User: The target is the copper-sensing transcriptional repressor CsoR.

Target sequence: MGGLGIKEMTHHERVVHRLRIARGHLETVLKMAEDGKYCIDVINQSRAVQNALKETDYLLLENHLQTCVVGLVQKGKAKQSVEEIMTLFRNHDK

Starting minibinder: MSEEEIEEEIREFEELREELGELAARQRERDGERLREIREAARRHPSEAIREYERSHIRSAEIISRTASLAMEVITLIIEMLEEELERLRR

Here is the predicted structure of the unmutated complex.
């Protein structure tokens, strides 16, 4: 299998691709820890992986915002959807 | 929906948009402070690991800020659609 290119990728598929990259980066972090690398370097790499996961969370949210706006108003569910989005921003650094 | 119900929804969305703006501003401040801390640490102990942390932090902060701006624009669009509906009811 040649990877992700068997058909046009959706925004969801792009997020999955980025998650696979983050998983590979985490495997590198694991190898650093196994090899006894300097703990601060391991921690900084771990924080880079955490940031990559945050990035993917918000990329997924961007796609949701772009695809939902018209349907939300037409279906009368706009308030519920906006409150779900607000919850993500309220809880970002918790 | 009654005219009064539409007016209340508009007010509620306006309040959510204002809160989101405040949340986004606080997040930009925290991200700026963290970036300064990362750069300070990088000056004291340079490494490829801390450079990767710095780059990922910059990307993460940028996408979060961009997404908050998009969310505020979406709320604005919802408010505009409700205002148009209200005007139709009032002629």
């Amino acid at each position: 299998m040649g990877g992700l290119g068997i058909k046009e990728m959706t925004h969801h598929e792009r997020v999955v691709h980025r998650l696979r990259i983050a998983r590979g980066h985490l495997e590198t972090v694991l190898k650093m820890a196994e090899d006894g690398k300097y703990c601060i370097d391991v921690i900084n790499q771990s924080r880079a992986v955490q940031n990559a996961l945050k990035e993917t969370d918000y990329l997924l949210l961007e796609n949701h915002l772009q695809t939902c706006v018209v349907g939300l108003v037409q279906k009368g569910k706009a308030k519920q959807s906006v409150e779900e989005i607000m919850t993500l921003f309220r809880n970002h650094d918790k | 929906m009654s005219e009064e119900e539409i007016e209340e929804e508009i007010r509620e969305f306006e309040e959510l948009r204002e809160e989101l703006g405040e949340l986004a501003a606080r997040q930009r401040e925290r991200d700026g402070e963290r970036l300064r801390e990362i750069r300070e640490a990088a000056r004291r102990h340079p490494s490829e690991a801390i450079r990767e942390y710095e780059r990922s932090h910059i990307r993460s902060a940028e996408i979060i800020s961009r997404t908050a701006s998009l969310a505020m624009e979406v709320i604005t669009l919802i408010i505009e659609m409700l205002e148009e509906e209200l005007e139709r009811l009032r002629r």

All structures and outcomes here are computed predictions about the interface, not measurements.

The first design changes binder leucine 16 to glutamate and leucine 23 to phenylalanine. Leu16 touches target Glu83 and Met86, and Leu23 target Phe89 and Arg90. Is predicted binding tighter, looser or the same?

Model: About the same, so the starting design stays the parent. Glu16 keeps only target Met86, while Phe23 trades target Arg90 for His92.

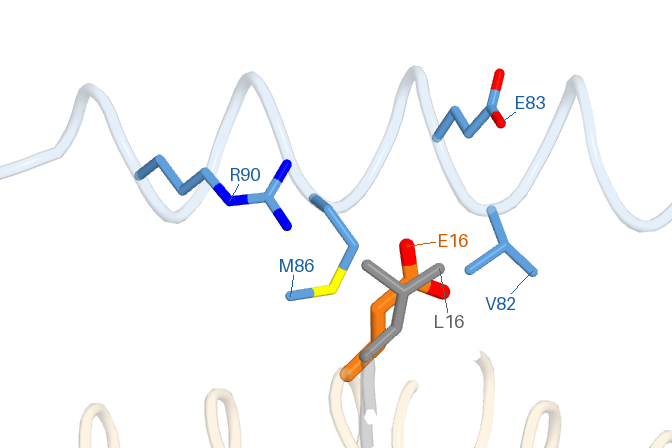
Leucine 16 to glutamate near target Glu83 and Met86, with the old side chain gray, the new one orange and target residues blue. Each close-up shows one of several predicted models, with close polar atoms joined by dashes; the discussion ignores those that don't recur across predictions.

User: Take glutamate 19 to alanine with leucine 23 to methionine. Glu19 touches target Met86 and forms a salt bridge with Arg90. Does the pair impair predicted binding?

Model: Yes, it does. Ala19 loses the bridge and only grazes target Met86, while Met23 exchanges target Phe89 for Met86. Either loss could contribute.

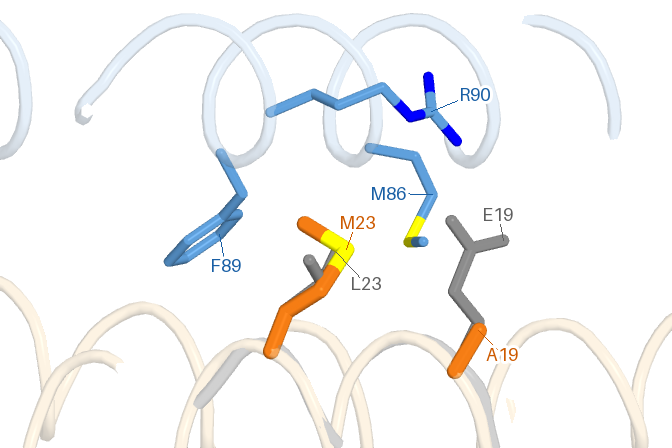
Glutamate 19 to alanine and leucine 23 to methionine, beside target Met86, Phe89 and Arg90.

User: Would leucine 23 to isoleucine with isoleucine 63 to alanine be preferred? Ile63 rests against target Glu55, Tyr58, Leu59 and Glu62.

Model: Yes, it is predicted to bind better and becomes the parent. Ile23 keeps leucine's partners and adds target Asp93, which also pairs with binder Arg26. Ala63 touches only target Glu55. A smaller side chain may let the helix settle better, but neither substitution can be credited alone.

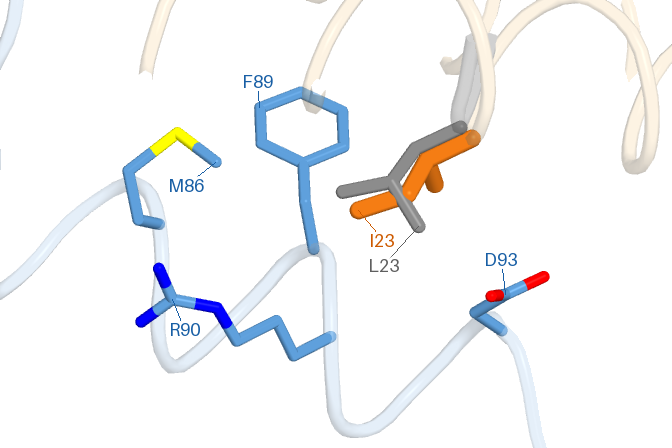
Leucine 23 to isoleucine, near target Phe89, Arg90 and Asp93.

User: Ser60 touches target Asn51 and Lys54, and Arg66 pairs with target Glu62. How would serine 60 to phenylalanine and arginine 66 to proline change the modelled interaction?

Model: They would weaken it. Phe60 meets target Lys54 and Tyr58, but Pro66 makes no lasting contact. Proline removes the salt bridge and tends to distort helices, making it the likelier cause.

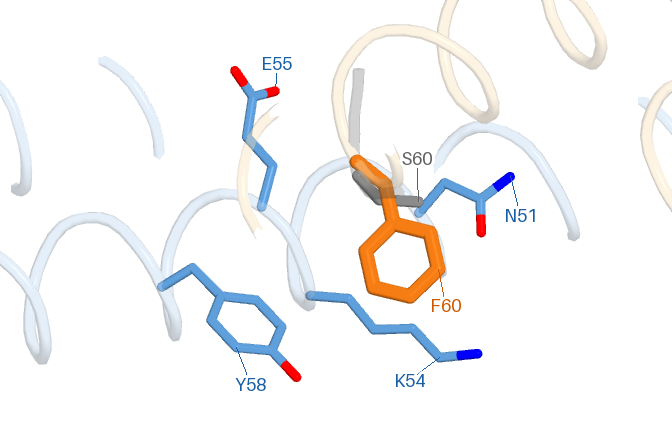
Serine 60 to phenylalanine, among target Asn51, Lys54, Glu55 and Tyr58.

User: Is alanine 63 to valine with leucine 77 to tyrosine a help or a liability? Ala63 touches target Glu55, and Leu77 has no steady partner.

Model: Neither; it is predicted to be neutral. Val63 adds target Tyr58 and Leu59, and Tyr77 reaches target Val69, with no evident benefit.

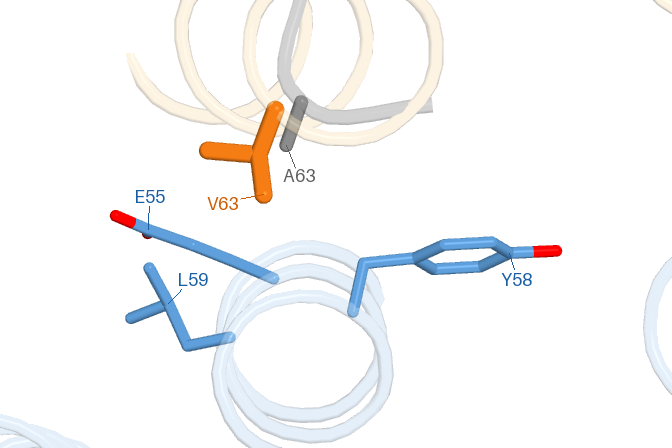
Alanine 63 to valine, beside target Glu55, Tyr58 and Leu59.

User: Is a design with glutamate 52 to arginine and serine 60 to aspartate predicted to bind better? Glu52 hydrogen-bonds to target His25 and Gln45, and Ser60 touches target Asn51 and Lys54.

Model: No, worse. Arg52 keeps the bond to target His25 and exchanges Gln45 for Ala48. Asp60 leaves target Asn51 but forms a salt bridge with Lys54. These contacts don't clearly explain the decline.

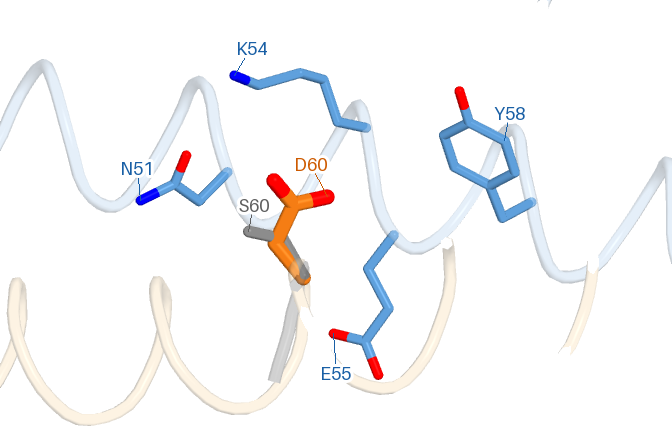
Serine 60 to aspartate, near target Asn51 and Lys54.

User: What is the verdict on glutamate 19 to tyrosine with alanine 63 to tyrosine? The old residues touch target Met86 and Arg90, and target Glu55, respectively.

Model: Predicted binding is far looser. Tyr19 keeps only target Met86, Tyr63 gains no partner, and binder Ile23 and Arg26 lose target Asp93. A large ring at 63 may crowd the interface, though the effects aren't separable.

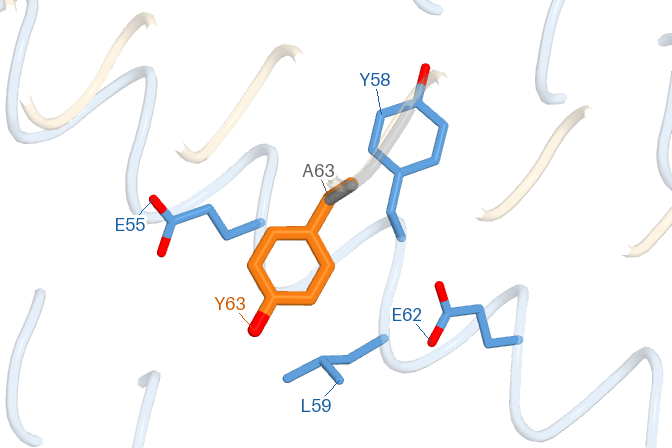
Alanine 63 to tyrosine, beside target Glu55, Tyr58, Leu59 and Glu62.

User: Does glutamate 19 to isoleucine with leucine 20 to alanine impair binding in the model? Like Glu19, Leu20 touches target Met86, and it also meets Phe89.

Model: Yes, predicted binding suffers. Ile19 only brushes target Met86 and Arg90, and both Ala20 and binder Ala68 lose target Phe89. Uncovering that hydrophobic ring is a plausible cost.

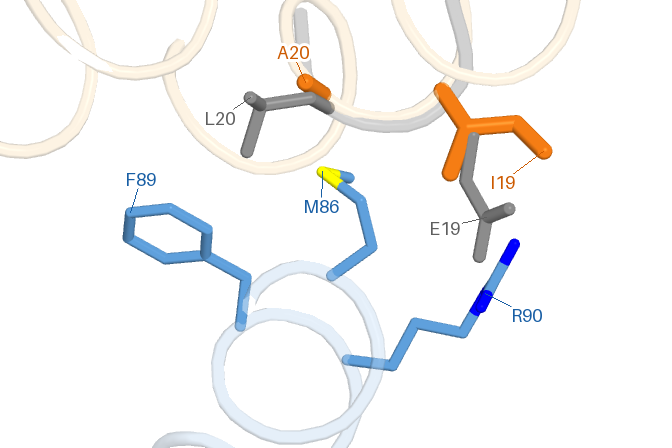
Glutamate 19 to isoleucine and leucine 20 to alanine, facing target Met86, Phe89 and Arg90.

User: Would alanine 49 to asparagine with leucine 77 to tryptophan be preferred? Ala49 sits against target Asp41 and Gln45, while Leu77 lacks a stable contact.

Model: No, neither design is predicted to bind better. Asn49 adds hydrogen bonds to target Gln45, and Trp77 finds target Leu72. Such bonds may merely replace ones to water.

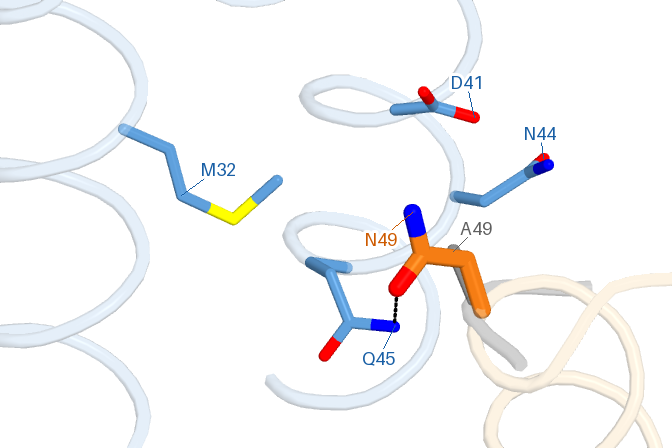
Alanine 49 to asparagine, near target Asp41, Asn44 and Gln45.

User: How would tyrosine 53 to glutamate and methionine 72 to glycine change things? Tyr53 lies against target Asn44 and Arg47, and Met72 has no regular target contact.

Model: They likely wouldn't change predicted binding. Glu53 keeps both partners, suggesting the ring is dispensable, and Gly72 stays out of contact.

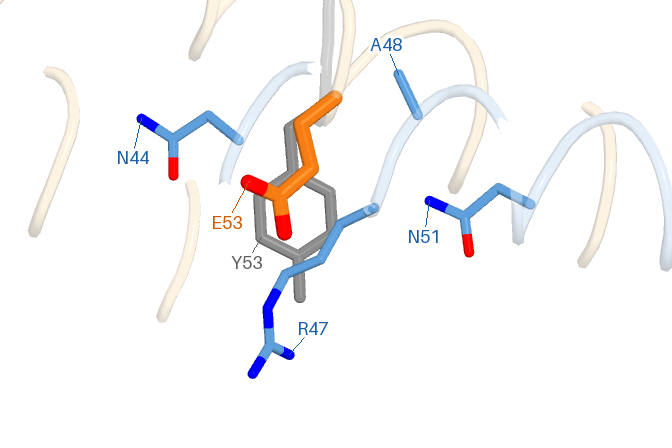
Tyrosine 53 to glutamate, beside target Asn44 and Arg47.

User: Does histidine 45 to arginine with isoleucine 64 to tyrosine help or hurt? His45, in the binder's loop, has no steady partner, and Ile64 touches target Lys54 and Tyr58.

Model: It improves predicted binding, and this becomes the parent. Arg45 touches target Tyr38 and forms a salt bridge with Asp41. Tyr64 nestles among target Tyr58, Phe89 and His92 and hydrogen-bonds to the Phe89 backbone. Opposite charges suit the first site and a hydroxyl-bearing ring the second, so either may contribute.

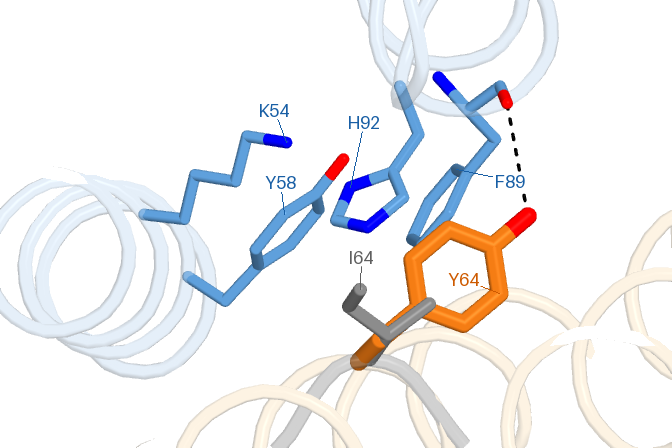
Isoleucine 64 to tyrosine, among target Lys54, Tyr58, Phe89 and His92.

User: Is tyrosine 53 to lysine with tyrosine 64 to arginine predicted to be better? Tyr53 touches target Asn44 and Arg47, and Tyr64 sits in that cluster of rings.

Model: No, far worse. Lys53 loses both partners, perhaps repelled by target Arg47. Arg64 keeps only target Tyr58, and its charge probably suits the cluster poorly.

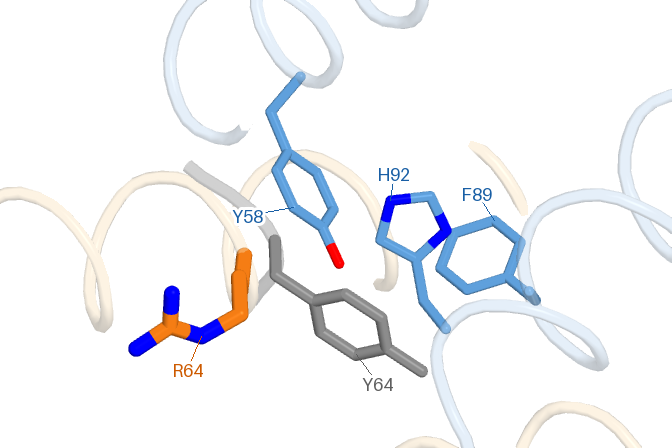
Tyrosine 64 to arginine, near target Tyr58, Phe89 and His92.

User: Tighter, looser or the same for glutamate 52 to valine with serine 56 to lysine? Glu52 now rests on target Gln45, while Ser56 touches target Ala48 and hydrogen-bonds to Asn51.

Model: About the same, as predicted. Val52 makes only glancing contacts and Lys56 keeps just target Ala48, so the hydrogen bond seems expendable.

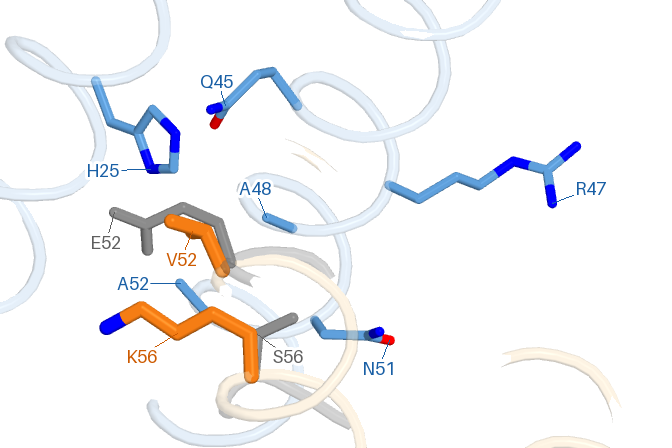
Glutamate 52 to valine and serine 56 to lysine, near target Gln45, Ala48 and Asn51.

User: Do leucine 70 to glycine and alanine 71 to glycine impair binding? Both touch target Leu65, with Leu70 also meeting Glu62 and Ala71 meeting Phe89.

Model: No, predicted binding is left intact. The glycines only skim target Leu65, and the contacts don't explain why that costs so little.

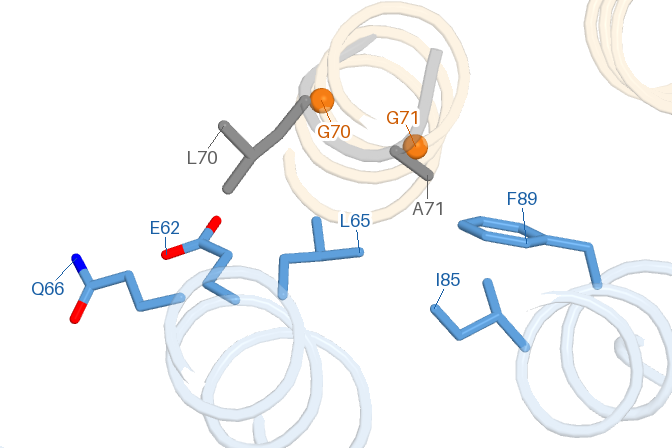
Leucine 70 to glycine and alanine 71 to glycine, facing target Glu62, Leu65 and Phe89.

User: Would glutamate 19 to threonine with serine 47 to arginine be preferred? Glu19 still touches target Met86 and pairs with Arg90, while the loop's Ser47 grazes target Asp41.

Model: No, the predictions favor neither. Thr19 keeps only target Met86, so the Arg90 bridge appears nonessential. Binder Arg47 touches target Tyr38 and takes over the Asp41 bridge from binder Arg45, an exchange rather than an addition.

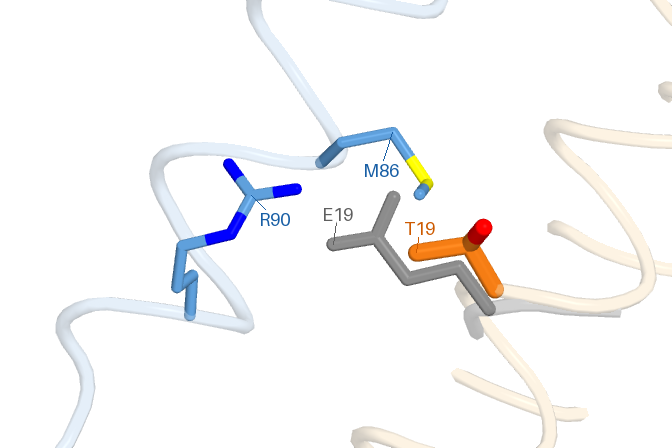
Glutamate 19 to threonine, beside target Met86 and Arg90.

User: How would tyrosine 64 to isoleucine and alanine 71 to phenylalanine change the interaction? Tyr64 contacts target Tyr58, Phe89 and His92, and Ala71 target Leu65 and Phe89.

Model: Little change is predicted. Ile64 loses target Phe89 and its backbone hydrogen bond, while Phe71 adds target Val82, Ile85 and Met86. The new hydrophobic packing may offset the loss.

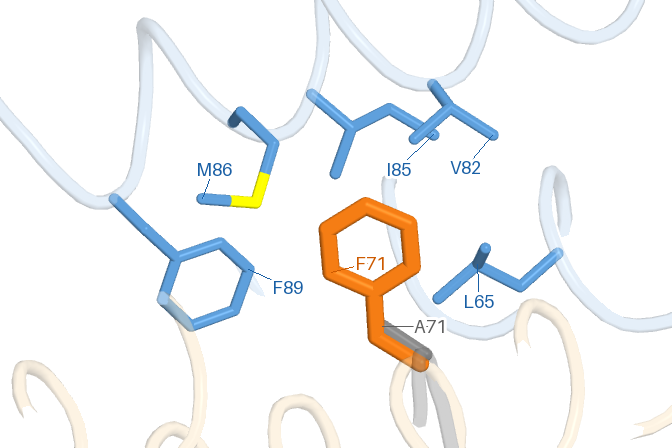
Alanine 71 to phenylalanine, among target Leu65, Val82, Ile85, Met86 and Phe89.

User: Is glutamate 19 to lysine with glutamate 52 to tyrosine a gain or a liability? Glu19 pairs with target Arg90, and Glu52 touches target Gln45.

Model: Neither, in the model. Lys19 loses the bridge and hardly reaches target Met86, while Tyr52 touches target His25 and Gln45. Even reversing the charge at 19 is tolerated in this pairing.

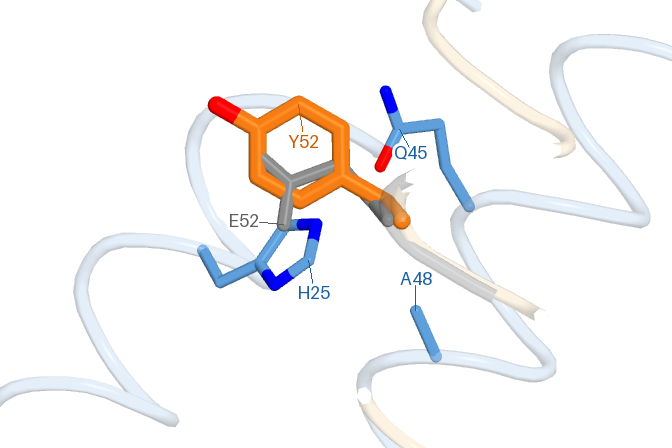
Glutamate 52 to tyrosine, near target His25, Gln45 and Ala48.

User: Is glutamate 48 to tyrosine with leucine 70 to methionine predicted to be better? Glu48 brushes target Gln45, and Leu70 touches target Glu62 and Leu65.

Model: No, comparable. Tyr48 remains peripheral, and Met70 keeps leucine's partners while adding target Gln66, a conservative change.

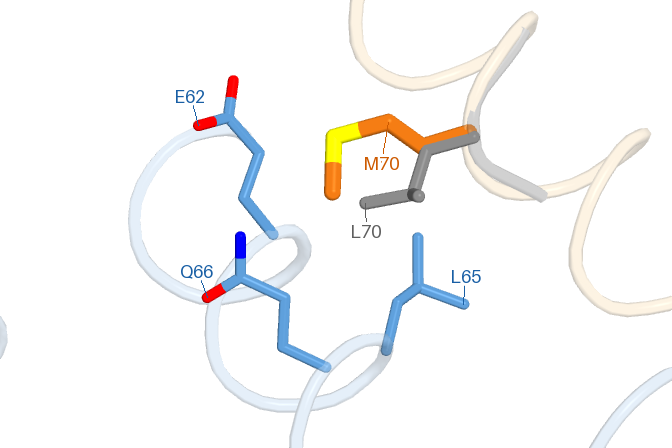
Leucine 70 to methionine, beside target Glu62, Leu65 and Gln66.

User: What is the verdict on arginine 59 to glutamate with serine 60 to isoleucine? Arg59 pairs with target Glu55 but lies near the target's positive Arg18, and Ser60 touches target Asn51.

Model: Predicted binding is about the same. Glu59 avoids one like charge only to face another, target Glu55. Ile60 adds target Lys54, Glu55, Tyr58 and His92, perhaps compensating for the lost bridge.

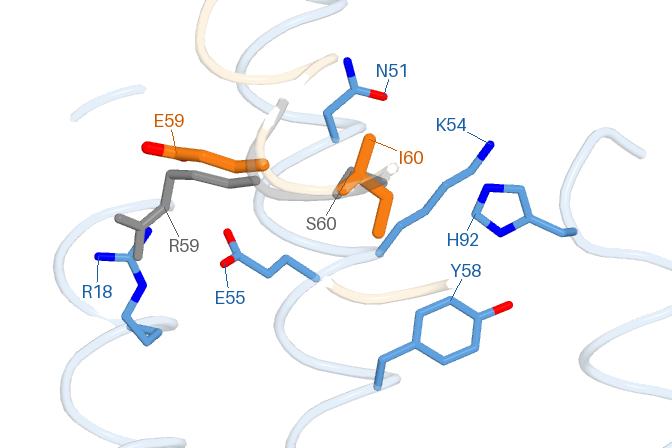
Arginine 59 to glutamate and serine 60 to isoleucine, near target Arg18, Asn51, Glu55 and Tyr58.

User: Which design is best overall, and what does this target want?

Model: The best carries leucine 23 to isoleucine, histidine 45 to arginine, isoleucine 63 to alanine and isoleucine 64 to tyrosine. It is predicted to bind far better than the start, with a confidently modelled interface.

Its sequence is: MSEEEIEEEIREFEELREELGEIAARQRERDGERLREIREAARRRPSEAIREYERSHIRSAEAYSRTASLAMEVITLIIEMLEEELERLRR

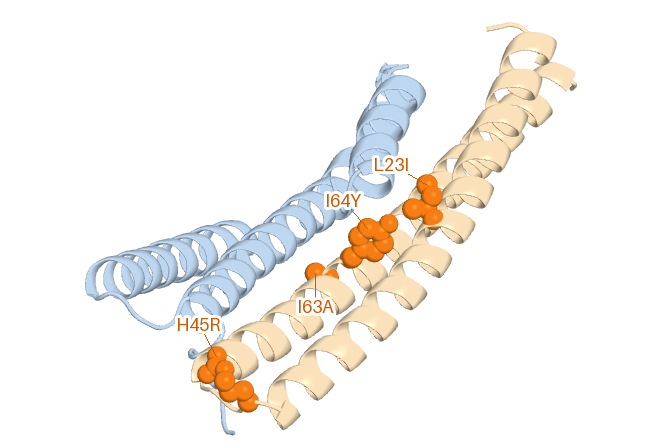
The final complex, with the target pale blue, the binder pale orange and the substituted side chains as orange spheres.

The predictions favor hydrophobic cover for target Met86 and Phe89, supplied by binder Leu20 and its neighbors, with Ile23 against target Arg90. They favor tyrosine at binder position 64 among target Tyr58, Phe89 and His92, although isoleucine serves when paired with Phe71. Binder position 63 does well with alanine or valine, and the loop with an arginine facing target Asp41. Binder Phe13, Val74, Ile75 and Ile78 extend the hydrophobic face but are untested.

The predictions argue against positive charges at binder positions 53 and 64, tyrosine at 63, proline at 66 and alanine at 20, and also against Ala19 with Met23 and Arg52 with Asp60. Every substitution comes with a partner, so individual blame is uncertain. Extra contacts at binder positions 49, 70 and 77 bring no predicted gain.